Researcher: A glutamate on a short loop, with leucines and valines close by, marks this site on a DUF433 domain-containing protein from Phaeodactylibacter sp. The binder is a nanobody, numbered sequentially along its chain.

Target: MVNTLDSRIVVDENITSGKARIADTRITVKAIAIRHELLGHSAEEIASDYGLSLADIYTALAYYYTYKGEIEASIKEEEVLVQKLKKEIPSKLK

Starting nanobody: QVQLVESGGGSVQAGGSLRLSCAASGSTRNIYVMGWFRQAPGKEREGVAALKIIRGDTYYADSVKGRFTVSLDNAKNTVYLQMNSLKPEDTALYYCAALAFNLDPSRSSPFSIYWGQGTQVTVSA

Backbone model:
Amino acid sequence: MVNTLDSRIVVDENITSGKARIADTRITVKAIAIRHELLGHSAEEIASDYGLSLADIYTALAYYYTYKGEIEASIKEEEVLVQKLKKEIPSKLK
Amino acid sequence: QVQLVESGGGSVQAGGSLRLSCAASGSTRNIYVMGWFRQAPGKEREGVAALKIIRGDTYYADSVKGRFTVSLDNAKNTVYLQMNSLKPEDTALYYCAALAFNLDPSRSSPFSIYWGQGTQVTVSA
Repeated sequence: MVNTLDSRIVVDENITSGKARIADTRITVKAIAIRHELLGHSAEEIASDYGLSLADIYTALAYYYTYKGEIEASIKEEEVLVQKLKKEIPSKLK
Repeated sequence: QVQLVESGGGSVQAGGSLRLSCAASGSTRNIYVMGWFRQAPGKEREGVAALKIIRGDTYYADSVKGRFTVSLDNAKNTVYLQMNSLKPEDTALYYCAALAFNLDPSRSSPFSIYWGQGTQVTVSA
């Protein structure tokens, strides 16, 4: 029998808009990835702030790297300052 | 919360240079992107340059590439915009902006945008 850590990551369409999250919480994999990968916050700090274990944080990060393209695309949709510079939305310039 | 204070605006002749500064305070460790926007009278606000704080990636509007450089002094939580070869078309009110992460997990959006008060740049022919 293989006991995997991925059971701590859950997806439910009715919770957090179907975003992957830590079981029994509203803490999404995306939020953990933003803090750790984009803001440079430590795993210990993230765990402490959310009341999570280091295992939860590293499981979320492993999930992030497994589904990196999808999650990074979701993060890029939130980069509104960069979006305005790239003129990626054809608003006032077309 | 994040507070942004711009400085360094002024008047110069075409071909001149200016350096804008934007000092960030408050929850600065949550800042993901800082950038510069500008608004000329009668026009919509437009993006000028942006920088991702940790990775250092930079982005520029086509109209300023090669003339403007955005940079970071992480020790001072300050972003600069070095503006060279200025043209009258660069005349505008320049705003600093920051995209900062919301630590509250109940929020639907992971980021909020914070704006400075603006600093005027005037380029005469």

Modeller: That glutamate is the target's E79. Every structure and binding outcome here is a prediction from modelled complexes, not a measurement.

Researcher: Is Y32N/K52Q/S106Y expected to enhance or reduce affinity?

Modeller: It is expected to enhance it, and this mutant becomes the parent sequence. In CDR1, N32 keeps tyrosine's contact with target L38 and hydrogen bond to E79. In CDR2, Q52 replaces a salt bridge to E79 with a hydrogen bond. Y106 in CDR3 newly reaches target R26, while binder R55 gains target L38 and E72. This mutant alone cannot apportion the credit.

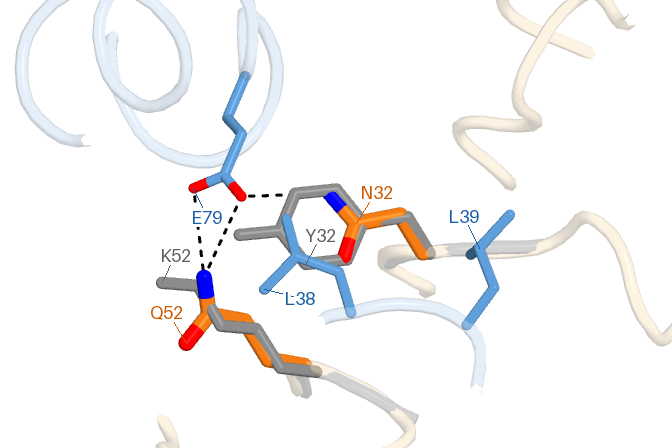
Y32N and K52Q beside target L38, L39 and E79, with old side chains gray, new ones orange and target residues blue. Each close-up shows one of several predicted models, with close polar atoms joined by dashes; some don't hold up in repeat predictions, and the text doesn't count them.

Researcher: True or false: L103D strengthens predicted binding.

Modeller: False; it weakens, so L103 stays. This CDR3 leucine lies against the target's R35. Aspartate, despite its complementary charge, hydrogen-bonds to target Y50 instead, and binder R55 loses its salt bridge. Nonpolar contact with R35 seems more useful.

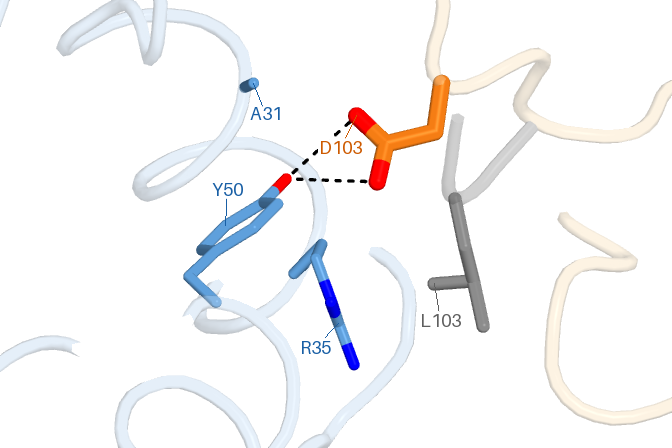
L103D with target A31, R35 and Y50.

Researcher: Could N32W/Q52V/F111K cost the binder some predicted grip?

Modeller: Yes, it loosens greatly, and the swaps are dropped. W32 and V52 both lose their hydrogen bonds to target E79. In CDR3, K111 forms a salt bridge with target E78 but abandons I34, and the binder shifts. Any of these could contribute.

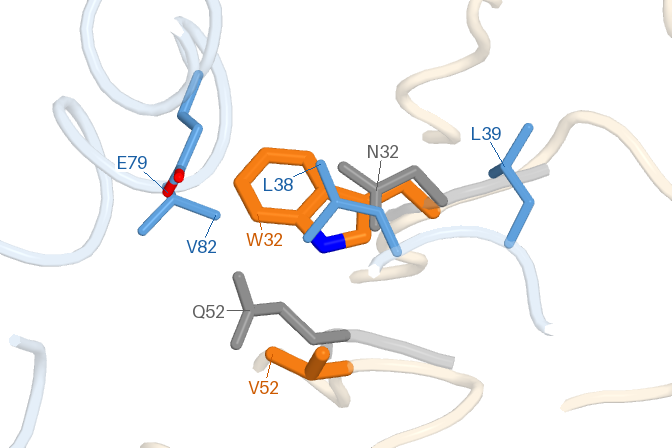
N32W and Q52V with target L38, L39, E79 and V82.

Researcher: Would one anticipate V33I binding less well than the parent sequence?

Modeller: No, better binding is anticipated, and I33 is carried forward. Valine in this CDR1 position touches target L81 and V82; isoleucine touches E79 and L81, its extra carbon plausibly filling space. Binder Q52 switches from E79 to the target's L38 backbone, and R55 adds a hydrogen bond to target Y64.

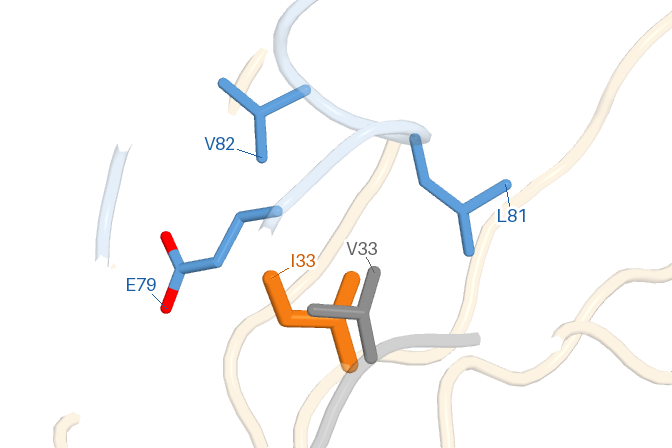
V33I with target E79, L81 and V82.

Researcher: Is R55K expected to raise or lower affinity?

Modeller: To lower it sharply, so R55 stays. This CDR2 arginine rests on target L38, hydrogen-bonds to Y64 and pairs with E72. Lysine keeps the charge but holds none of these steadily, suggesting that arginine's reach and broad guanidinium group matter.

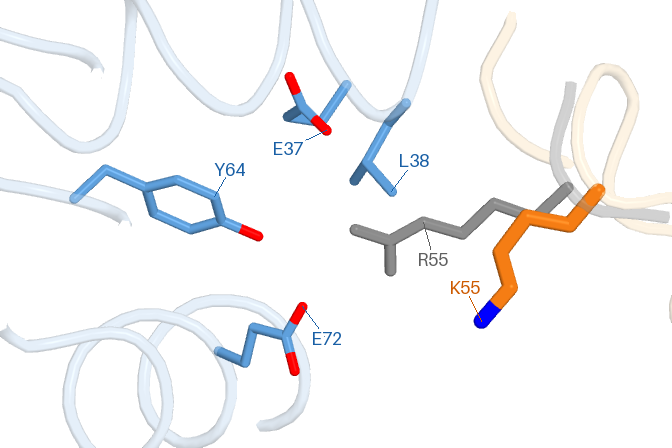
R55K with target E37, L38, Y64 and E72.

Researcher: True or false: I54V improves predicted binding.

Modeller: False; it is essentially unchanged, and I54 remains. The shorter CDR2 side chain gives up target G40 but still covers L38 and L39, apparently enough. Binder R55 loses its bond to Y64 without evident cost.

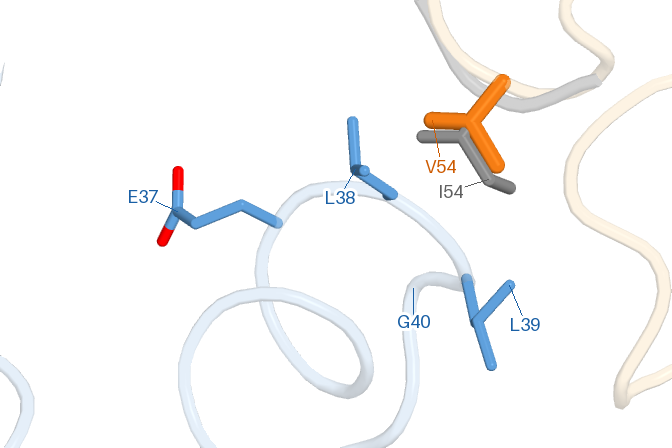
I54V with target E37, L38, L39 and G40.

Researcher: Could F111W loosen the modelled grip?

Modeller: No, it tightens, and W111 joins the parent sequence. Tryptophan keeps phenylalanine's contacts with target I34 and E78, and its ring NH can donate the new hydrogen bond to E78. Binder L103 also gains a backbone hydrogen bond to target Y50.

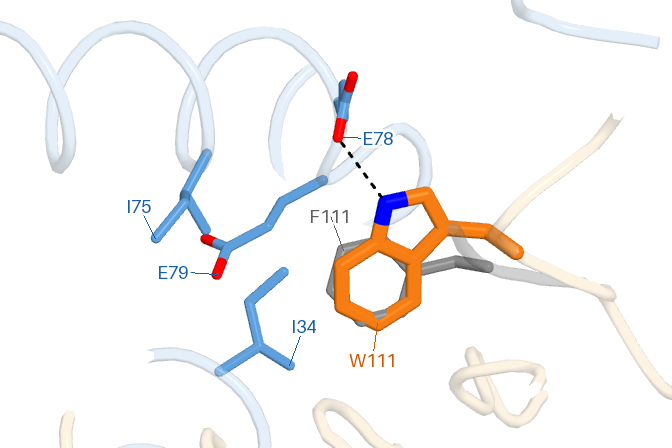
F111W with target I34, I75, E78 and E79.

Researcher: Should we anticipate weaker binding from Y59L?

Modeller: Yes, weaker binding is anticipated, so Y59 stays. The CDR2 tyrosine lies on target V82, whereas leucine meets L85. Binder A61 picks up target I89, but these new contacts apparently cannot replace the ring on V82.

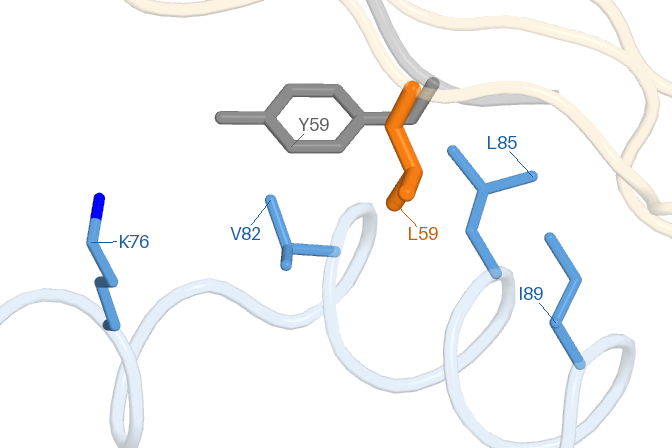
Y59L with target K76, V82, L85 and I89.

Researcher: Is N30I expected to help or hurt affinity?

Modeller: To hurt it, so N30 remains. This CDR1 asparagine only grazes target L39 and H41, and isoleucine only brushes L39. The contacts don't explain the loss.

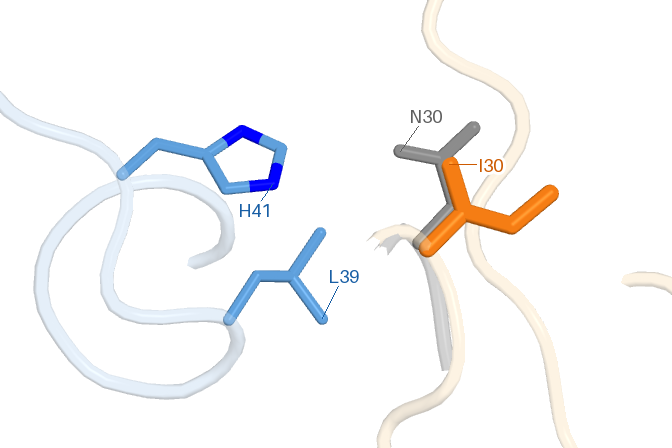
N30I with target L39 and H41.

Researcher: True or false: F101Y strengthens binding in the model.

Modeller: False; it gets weaker, and F101 stays. Both CDR3 rings contact target A31, I34, R35 and L39, but with tyrosine the binder shifts, losing contacts with E79, L81 and V82. This largely nonpolar patch may accommodate a hydroxyl poorly.

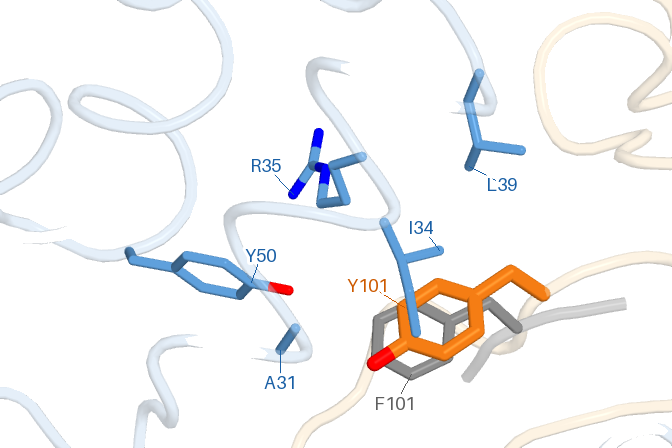
F101Y with target A31, I34, R35, L39 and Y50.

Researcher: Could A50D/I54T/L99M cost some predicted grip?

Modeller: Yes, it loosens, and none is kept. D50 in CDR2, like alanine, hardly meets the target. T54 hydrogen-bonds to the target's L38 backbone but leaves L39 and G40. In CDR3, M99 trades target E79 and L81 for V82. The binder moves, and no single swap can be blamed.

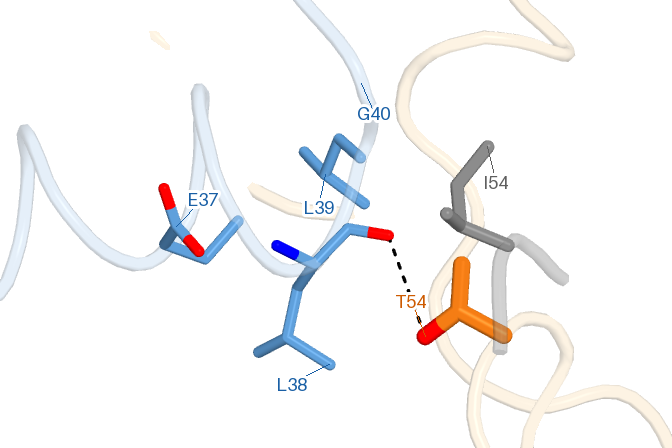
I54T with target E37, L38, L39 and G40.

Researcher: Would one anticipate Q52K binding less well than the parent sequence?

Modeller: Yes, far less well, so Q52 stays. Glutamine's hydrogen bond to the target's L38 backbone disappears, and lysine only skims E79, without recovering the starting salt bridge. The binder shifts, pulling its I33 and F37 off target L81. A neutral amide seems to fit better here.

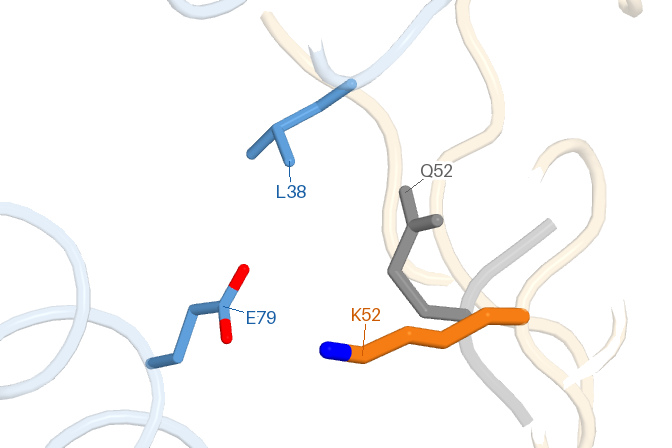
Q52K with target L38 and E79.

Researcher: Is N32Y/I33L/W111F expected to enhance or reduce affinity?

Modeller: To reduce it greatly; the parent sequence stands. Y32 keeps the hydrogen bond to target E79 and adds contact with L39. However, L33 loses isoleucine's hold on target E79, L81 and V82, perhaps because it branches differently, and F111 cannot hydrogen-bond to E78.

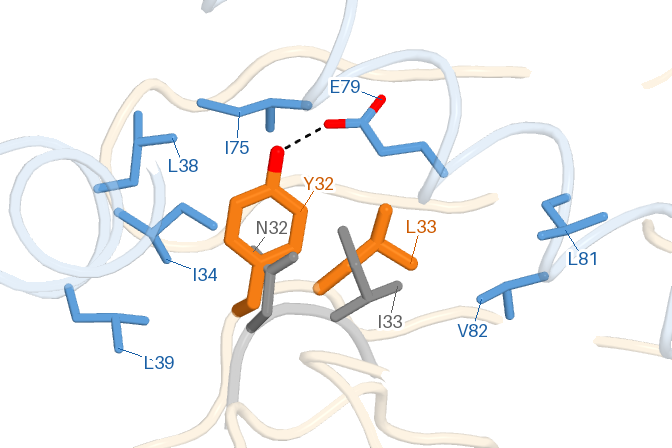
N32Y and I33L with target I34, L38, L39, I75, E79, L81 and V82.

Researcher: True or false: N32Y alone strengthens predicted binding.

Modeller: False; it weakens, though less than with the triple swap, and N32 stays. Tyrosine still touches target L38 and bonds to E79, but binder I33 loses V82 and Q52 loses the L38 backbone. A bulky ring may disturb its neighbours, which would also fit the W32 mutant.

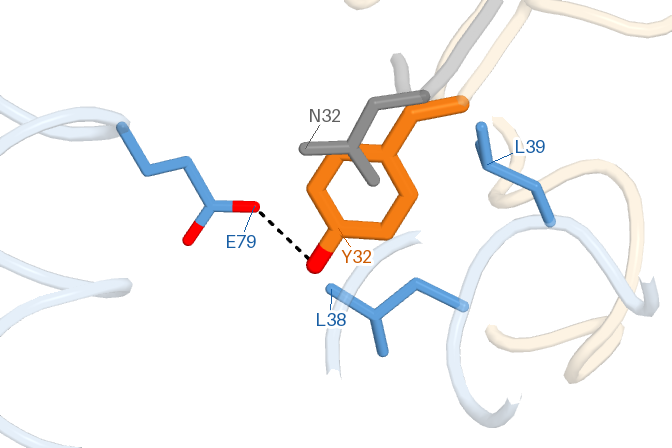
N32Y with target L38, L39 and E79.

Researcher: Could L103I loosen the predicted grip?

Modeller: No, it stays about as before, and L103 is retained. Isoleucine preserves the contact with target R35 and the backbone hydrogen bond to Y50. Nonpolar character seems to matter more here than branching.

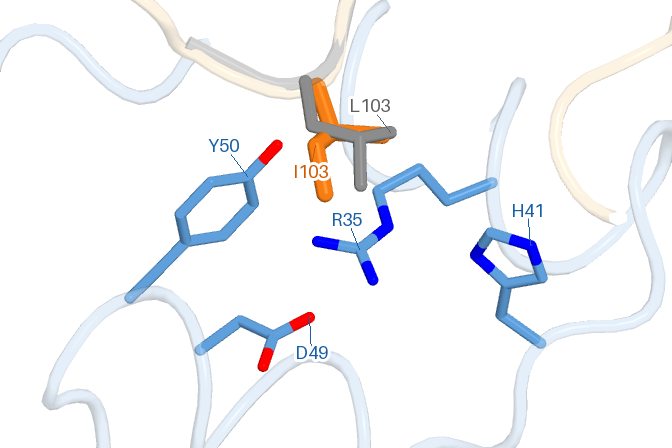
L103I with target R35, H41, D49 and Y50.

Researcher: Would one anticipate weaker binding from N30Y/L99A/I113Y?

Modeller: Yes, much weaker, so all are discarded. Y30 gains target H41 and D49, and Y113 in CDR3 hydrogen-bonds to the backbone of target E78 and V80. But A99 no longer reaches E79, and binder N32 and R55 leave target L38. New hydrogen bonds don't rescue the combination, though the culprit is unclear.

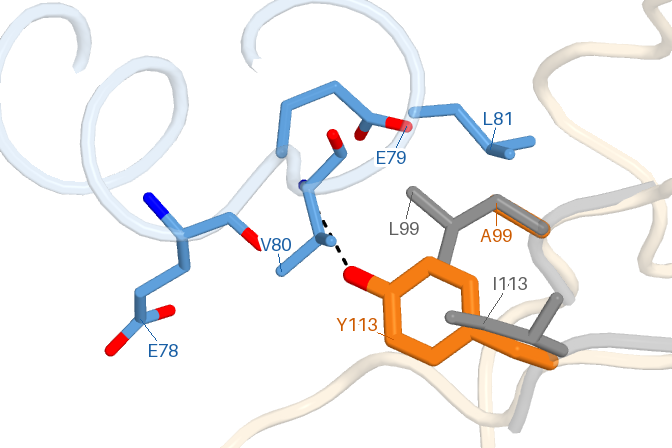
I113Y and L99A with target E78, E79, V80 and L81.

Researcher: Is L99V expected to raise or lower affinity?

Modeller: To lower it steeply, so L99 stays. Leucine spans target E79 and L81; valine touches V82 instead, and the binder shifts. Since the methionine and alanine mutants also lose E79, leucine's particular shape probably helps seat the binder.

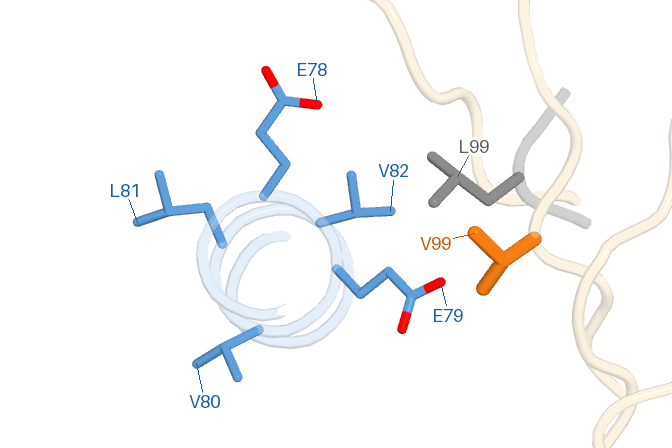
L99V with target E78, E79, V80, L81 and V82.

Researcher: True or false: with W111 now present, I54V strengthens predicted binding.

Modeller: False; it is again essentially unchanged, and I54 remains. Valine keeps target L38 and L39 and loses only G40, which appears dispensable.

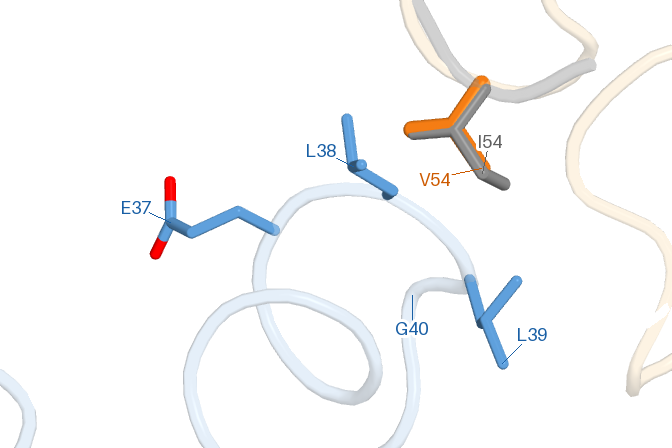
I54V with target E37, L38, L39 and G40.

Researcher: Which design comes out best overall?

Modeller: The one carrying Y32N/V33I/K52Q/S106Y/F111W. It is predicted to bind far better than the start, with a confidently modelled interface.

Its sequence: QVQLVESGGGSVQAGGSLRLSCAASGSTRNINIMGWFRQAPGKEREGVAALQIIRGDTYYADSVKGRFTVSLDNAKNTVYLQMNSLKPEDTALYYCAALAFNLDPYRSSPWSIYWGQGTQVTVSA

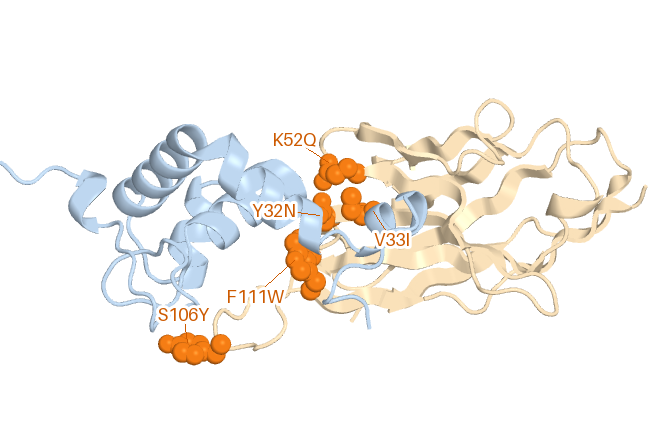
The whole final complex, with the target pale blue, the binder pale orange and side chains that differ from the start as orange spheres.

Researcher: What does this target want from a binder?

Modeller: The predictions favor close nonpolar fit around target E79, L81 and V82, supplied by binder I33, L99 and Y59. Around target L38, they favor neutral amides, with N32 bonding to E79 and Q52 to the L38 backbone, plus R55 reaching Y64 and E72. Target I34 and R35 suit the plain ring of F101, and E78 suits the hydrogen-bonding ring of W111. There is latitude for isoleucine or valine at binder position 54, and leucine or isoleucine at 103.

They disfavor lysine at binder positions 52 and 55, aspartate at 103, tyrosine at 32 and 101, isoleucine at 30, leucine at 59 and valine at 99. Here, matching a charge or choosing a similar side chain does not guarantee that the predicted fit survives.